# Fitting a nanobody to a rubrerythrin-domain protein

A phenylalanine projecting from a helix formed the centre of the binding site on this target, a rubrerythrin diiron-binding domain-containing protein from Eubacteriales. No experiment stands behind the structures or binding outcomes described here; all are predictions.

Target sequence: MPKLTQKDILNNILKRAFDQEVQQKAKYAFLAGTVKDKRLIKIFKVFEHTAQSHIAELQQEMYNLDIK

Starting nanobody (VHH): EVQLVESGGRLVRTGGSLRLSCAASGRTFGIKAMGWFRQAPGKEREVVAAIAWIGGGAWHADFVKGRFTISRDNAKNTVYLQMNSLKPEDTAVYYCAAVLDNDGTGDYIIYWGQGTQVTVSS

Modelled complex:
Amino acid sequence: MPKLTQKDILNNILKRAFDQEVQQKAKYAFLAGTVKDKRLIKIFKVFEHTAQSHIAELQQEMYNLDIK
Amino acid sequence: EVQLVESGGRLVRTGGSLRLSCAASGRTFGIKAMGWFRQAPGKEREVVAAIAWIGGGAWHADFVKGRFTISRDNAKNTVYLQMNSLKPEDTAVYYCAAVLDNDGTGDYIIYWGQGTQVTVSS
């Protein structure tokens, strides 16, 4: 098997982190609209927006590293 | 103002596969996410899967992960739930739901479909 470079390892980590954050955003956007408890609504909106912020940071870093 | 129509629920055998559809119509602009709930007799409703309308990120509850896949067709305003390796425990009425941001105000509105019955026989 060919050995993985440091860049290959970083690429895989960032792509997986990005995928996980978009999944979390979908989850919490949906849940925030579907629950009735006002405290849970606020919590899920915070989680959705936090995931959105992480997505933005990851997209910028992936762009800087020319990761697709 | 948004109408959701589920279809595809039926009787299948354990280990079988089934695809549910949910078509959205009306004022569909502003949908943030769509997803599926299910409710079995005598049980509370539980969330099954969700998909973000922009970006297409998909999430699945742990009890269906690896077996169910949510997807969408943006051109048809339709979401799908592909259900594989079905178990009797999956027997439930499956409800589609759409979450909208009320004209960008940050107030979320939800619309529900009528539900479609899935029955998995042993």
């Amino acid at each position: 098997m060919p050995k993985l470079t440091q860049k290959d390892i970083l690429n895989n980590i960032l792509k997986r982190a990005f995928d996980q954050e978009v999944q979390q955003k979908a989850k919490y956007a949906f849940l925030a609209g579907t629950v009735k408890d006002k405290r849970l609504i606020k919590i899920f909106k915070v989680f959705e927006h936090t995931a959105q912020s992480h997505i933005a940071e990851l997209q910028q870093e992936m762009y800087n590293l020319d990761i697709k | 103002e948004v109408q959701l129509v589920e279809s595809g629920g039926r009787l299948v055998r354990t280990g079988g596969s089934l695809r549910l559809s949910c078509a959205a119509s009306g004022r569909t602009f502003g949908i943030k996410a769509m997803g599926w709930f299910r409710q079995a007799p005598g049980k509370e409703r539980e969330v099954v899967a969700a998909i973000a309308w922009i970006g297409g990120g998909a999430w699945h509850a742990d009890f269906v992960k690896g077996r169910f896949t949510i997807s969408r067709d943006n051109a048809k305003n339709t979401v799908y739930l592909q259900m594989n390796s079905l178990k009797p425990e999956d027997t439930a009425v499956y409800y589609c739901a759409a979450v909208l941001d009320n004209d960008g105000t940050g107030d979320y509105i939800i619309y529900w479909g009528q539900g479609t019955q899935v029955t998995v026989s042993s």

Numbering is sequential along each chain and follows no antibody scheme. In the starting complex, target Phe30 was surrounded by the binder's Ala33, Phe37, Val47, Ala50, Ala97 and Val99. Nearby, target Glu48 formed a salt bridge with binder Lys32 and a hydrogen bond with binder Tyr108. Each design was made from the running best and compared with it.

## 1. Y108F

Predicted affinity for the target fell after Y108F. In CDR3, Tyr108 had rested against target Ala32, Gly33 and Lys45 while hydrogen-bonding to Glu48. Phenylalanine kept the ring but lacked the hydroxyl, so losing that bond was the likely cost, although no reliable complex emerged to show it.

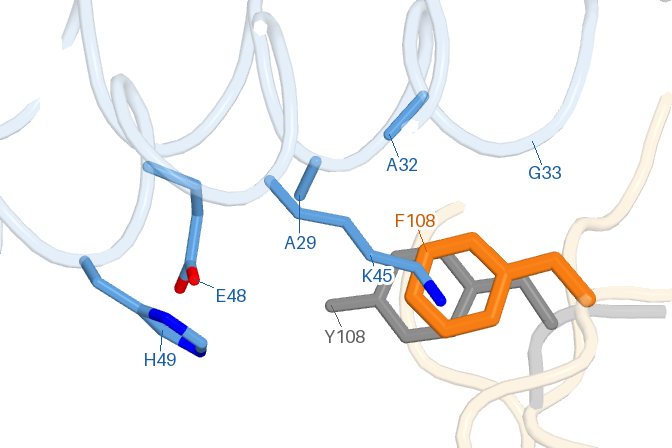
Y108F beside target Lys45 and Glu48, with the old side chain in gray, the new one in orange and target residues in blue. In every panel, a dashed line is a polar contact in that particular model; the text counts only contacts that most of the models share.

## 2. V99Q

The binder with V99Q was predicted to be a far weaker hit than the running best. Val99, in CDR3, had lain against target Phe30 and Gly33. The variant could not be placed with confidence, but a longer, polar side chain plausibly suited this nonpolar patch poorly.

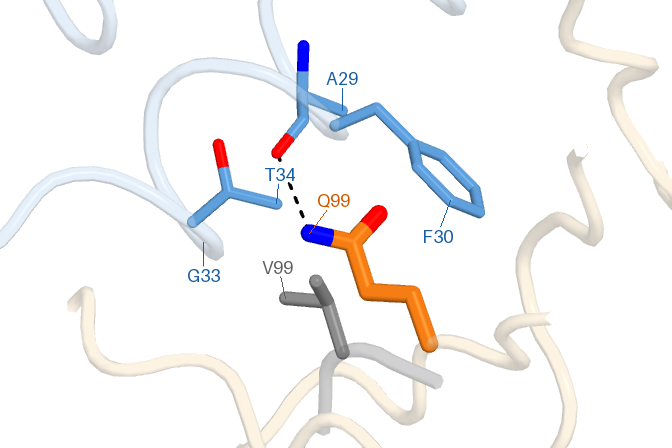
V99Q with target Ala29, Phe30, Gly33 and Thr34.

## 3. A97L

The computed affinity of the A97L variant came out far behind the running best. The methyl group of CDR3 Ala97 had touched target Phe30. Leucine is also hydrophobic, which pointed to bulk as the problem, though the modelled complex was too uncertain to establish a clash.

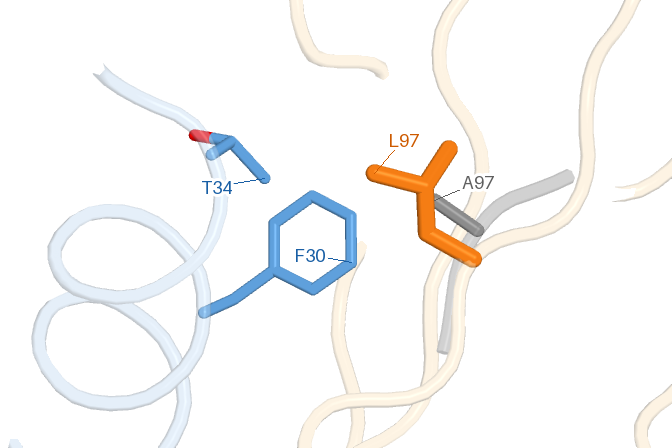
A97L with target Phe30 and Thr34.

## 4. G57A

Next to the running best, the G57A variant was expected to bind worse. Gly57, in CDR2, had only grazed target Val22 and Ala26, and the variant gave no dependable structure, so contacts did not explain the loss. The loop may have relied on glycine's backbone freedom. The starting design remained the running best.

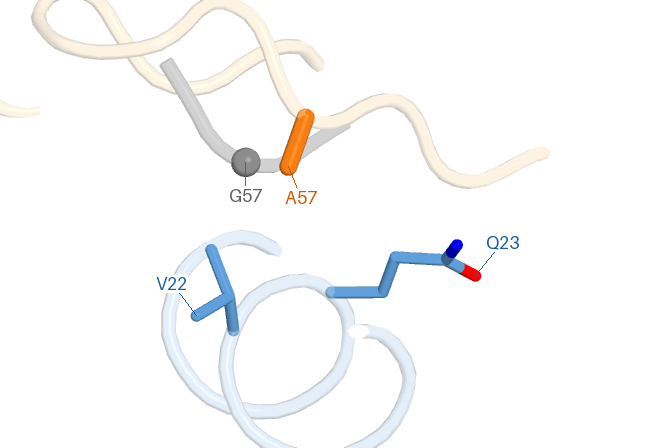
G57A near target Val22 and Gln23.

## 5. A52Y

A52Y was predicted to be affinity-enhancing. In CDR2, Ala52 had reached only target Ala26, whereas tyrosine also lay against Lys25 and Ala29. Covering more of the helix face probably supplied the gain, and this design became the running best.

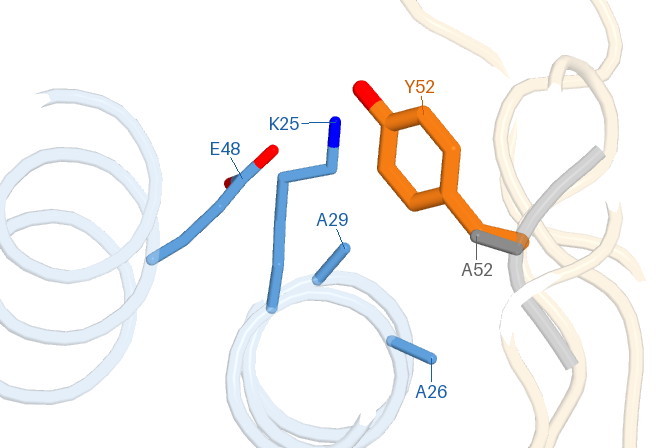
A52Y with target Lys25, Ala26 and Ala29.

## 6. A33M and A50V

After A33M and A50V together, modelled affinity dropped sharply. Binder Ala33 in CDR1 and Ala50 in CDR2 had both bordered target Phe30. No trustworthy arrangement was found for the variant. Larger side chains may have crowded the ring, but neither mutation was tested alone.

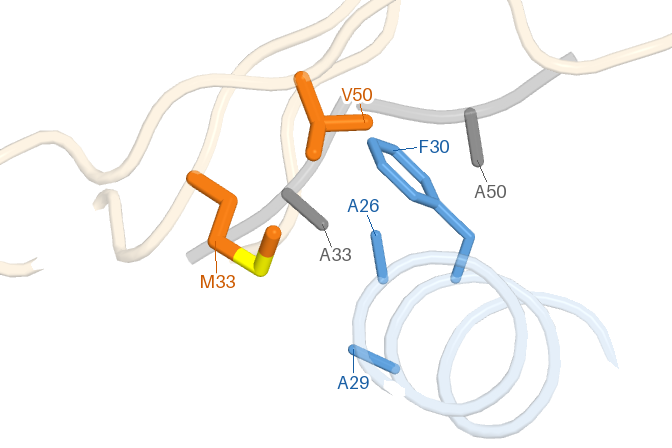
A33M and A50V with target Ala26, Ala29 and Phe30.

## 7. Y52S

The binder with Y52S was a weaker predicted hit than the running best. Serine kept the contact with target Ala26 but fell short of Lys25 and Ala29. This mirrored alanine and suggested that reach mattered here. Tyr52 stayed.

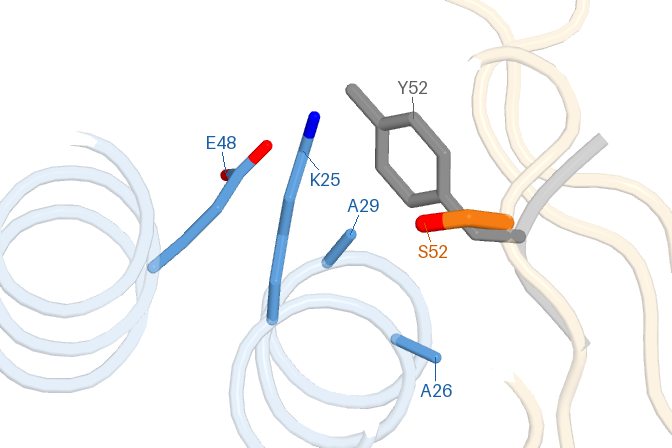
Y52S with target Lys25, Ala26 and Ala29.

## 8. V99F

Set against the running best, the V99F variant came out far behind in predicted affinity. Valine's fit against target Phe30 and Gly33 gave way to an uncertain complex. With both glutamine and phenylalanine faring badly, binder position 99 seemed to be limited by size, whatever the polarity.

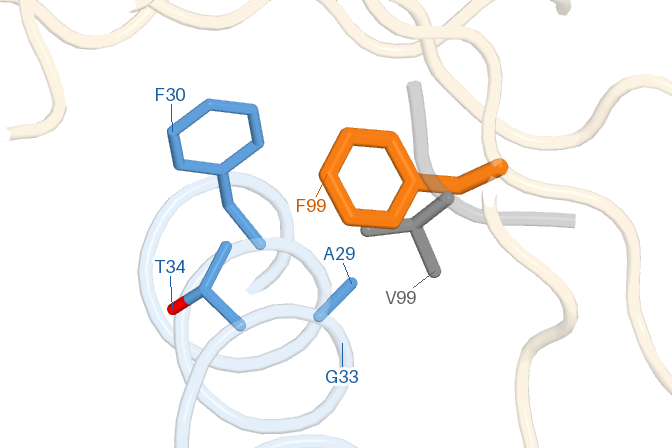
V99F with target Ala29, Phe30, Gly33 and Thr34.

## 9. G35W and D107Q

The variant with G35W and D107Q was predicted to bind far worse than the running best. Binder Gly35 in CDR1 had just brushed target Phe30, as Asp107 in CDR3 had target Lys45. Tryptophan may have filled space that Phe30 needed, but without a reliable structure or separate mutations, the cause stayed open.

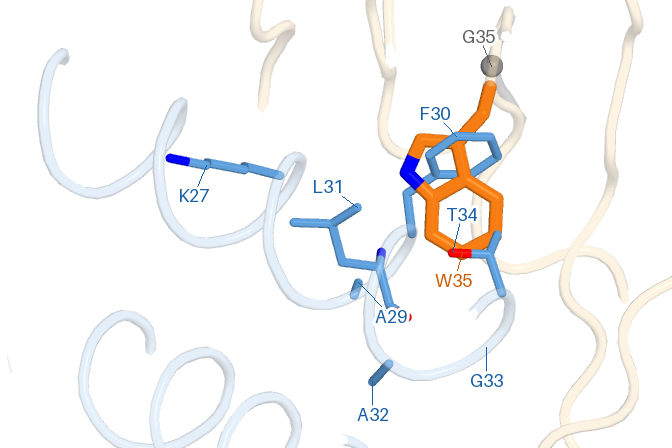
G35W, with the variant laid onto the earlier design's pose, near target Phe30, Leu31 and Thr34.

## 10. Y108G

Y108G was computed to be strongly affinity-reducing. Glycine held no lasting contact with the target, giving up both the hydrogen bond to Glu48 and the packing against Ala32, Gly33 and Lys45. The loss was larger than with Y108F, suggesting that the ring contributed as well as the hydroxyl.

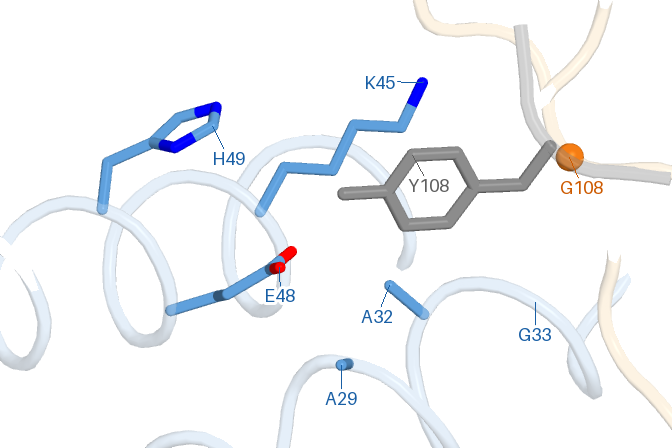
Y108G with target Ala32, Gly33, Lys45 and Glu48.

## 11. I110G

Predicted affinity improved after I110G. In CDR3, Ile110 had leaned on target Gly33 and Thr34, while glycine only skimmed Gly33. However, binder framework residue Trp112 now settled against target Thr34. Removing a side chain may thus have let its neighbours fit better. The new running best carried A52Y and I110G.

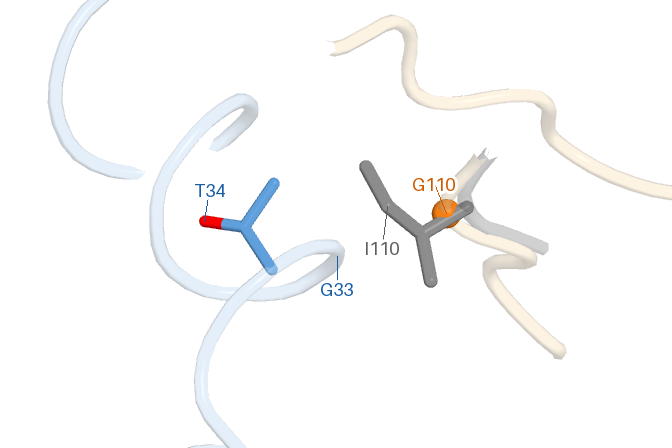
I110G with target Gly33 and Thr34.

## 12. I54S

The binder with I54S was predicted to be a hit comparable to the running best. Neither isoleucine nor serine at this CDR2 position made persistent contact with the target, which probably explained the indifference. The mutation was not kept.

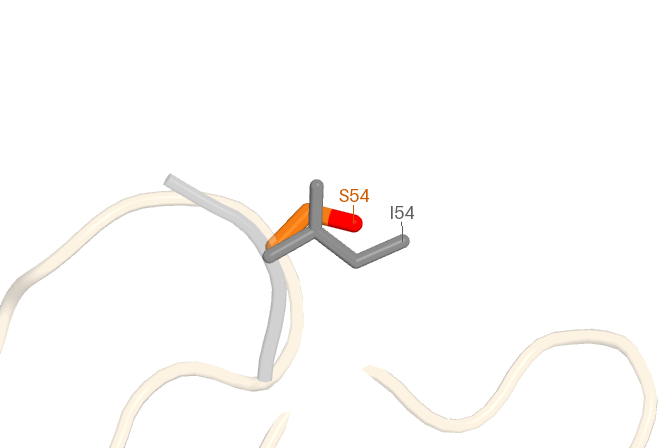
I54S, with no target residue close enough to be drawn.

## 13. Y52S and Y108F

The modelled affinity of the variant with Y52S and Y108F came out behind the running best. Binder Ser52 again lost target Lys25 and Ala29. Binder Phe108 still lay against target Ala32, Gly33 and Lys45 but no longer engaged Glu48. Each mutation had been unfavorable alone, so both probably contributed.

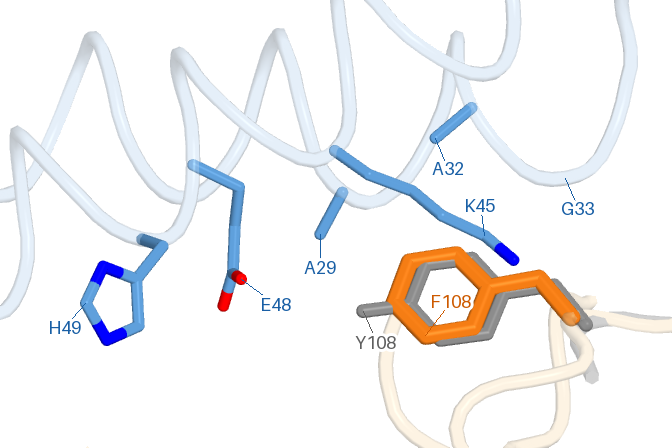
Y108F with target Ala32, Gly33, Lys45 and Glu48.

## 14. I51P and D107G

Next to the running best, the variant with I51P and D107G was expected to bind far worse. Binder Ile51 in CDR2 had scarcely met target Ala26, and binder Asp107 was similarly marginal at target Lys45. The variant's placement was uncertain, and contacts explained little. Proline might have distorted the strand entering CDR2, or glycine loosened CDR3.

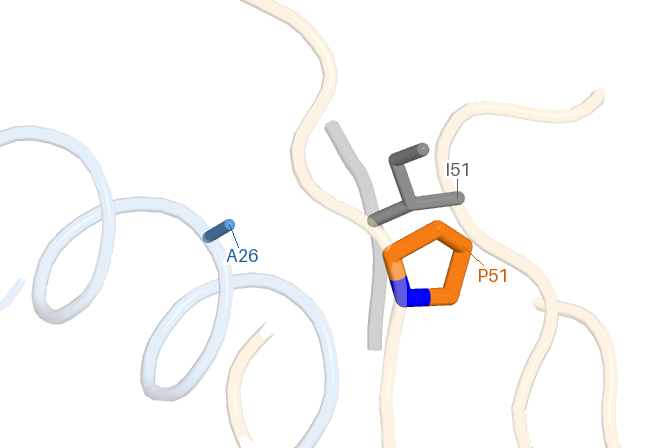
I51P near target Ala26.

## 15. Y52M and G55S

Together, Y52M and G55S were predicted to be affinity-enhancing. Methionine covered target Lys25, Ala26 and Ala29 as tyrosine had, while CDR2 position 55 made no stable target contact before or after. Binder Lys32 and Ala33 lost their packing against target Ala29, so the contacts did not account for the gain. Flexible methionine may have fitted the helix more closely, but neither mutation was isolated. Both passed into the running best.

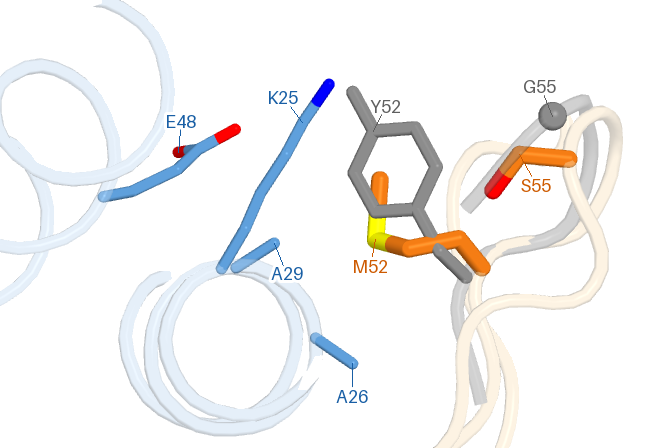
Y52M and G55S with target Lys25, Ala26 and Ala29.

## 16. M52A and G57S

Computed affinity was reduced after M52A and G57S. Binder Ala52 reached only target Ala26, while Ser57 gained packing against target Val22. Either mutation could have been responsible, since shortening position 52 and replacing Gly57 had each been unfavorable before. Neither was kept.

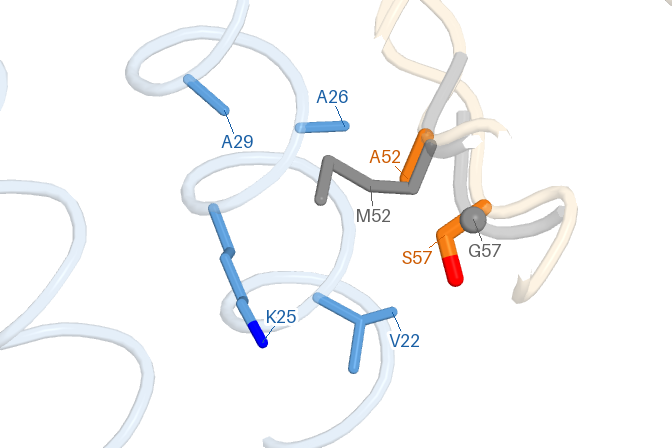
M52A and G57S with target Val22, Lys25, Ala26 and Ala29.

## The overall best and what the target wanted

Design 15 was the overall best, with predicted binding far better than that of the start. It carried A52M, G55S and I110G.

Final sequence: EVQLVESGGRLVRTGGSLRLSCAASGRTFGIKAMGWFRQAPGKEREVVAAIMWISGGAWHADFVKGRFTISRDNAKNTVYLQMNSLKPEDTAVYYCAAVLDNDGTGDYIGYWGQGTQVTVSS

Its interface was modelled with confidence and included a backbone-to-backbone hydrogen bond between binder Gly110 and target Gly33.

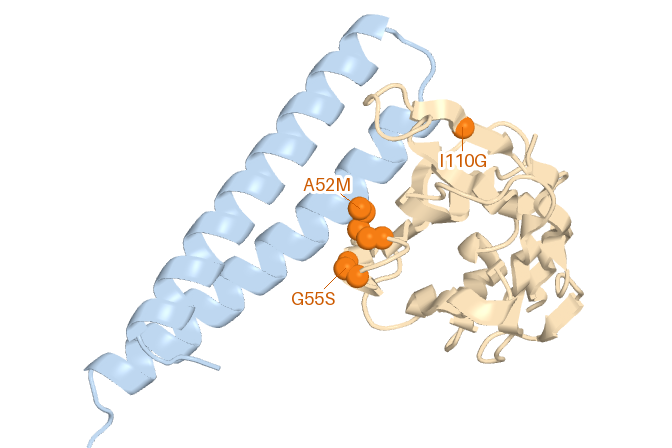
The whole final complex, with the target in pale blue, the binder in pale orange and side chains that differ from the start as orange spheres.

The predictions favored a hydrophobic pocket with room for target Phe30, lined by the binder's compact Ala33, Ala50, Ala97 and Val99. Framework Phe37 and Val47 completed it, and binder Trp59 lay against target Gln23 and Lys27, though these binder positions were never varied.

Around the pocket, the predictions favored a long side chain, methionine or tyrosine, at binder position 52 to span target Lys25, Ala26 and Ala29. At position 108 they favored tyrosine, whose ring supplied packing and whose hydroxyl joined binder Lys32 in engaging target Glu48. At position 110 they preferred glycine to isoleucine, with binder Trp112 meeting target Thr34.

They argued against enlarging binder positions 97 and 99, shortening 52, stripping the hydroxyl or ring from Tyr108, and replacing Gly57. Added bulk at binder positions 33, 35 and 50, proline at 51 and replacement of Asp107 also looked risky, although each was tested only alongside another mutation.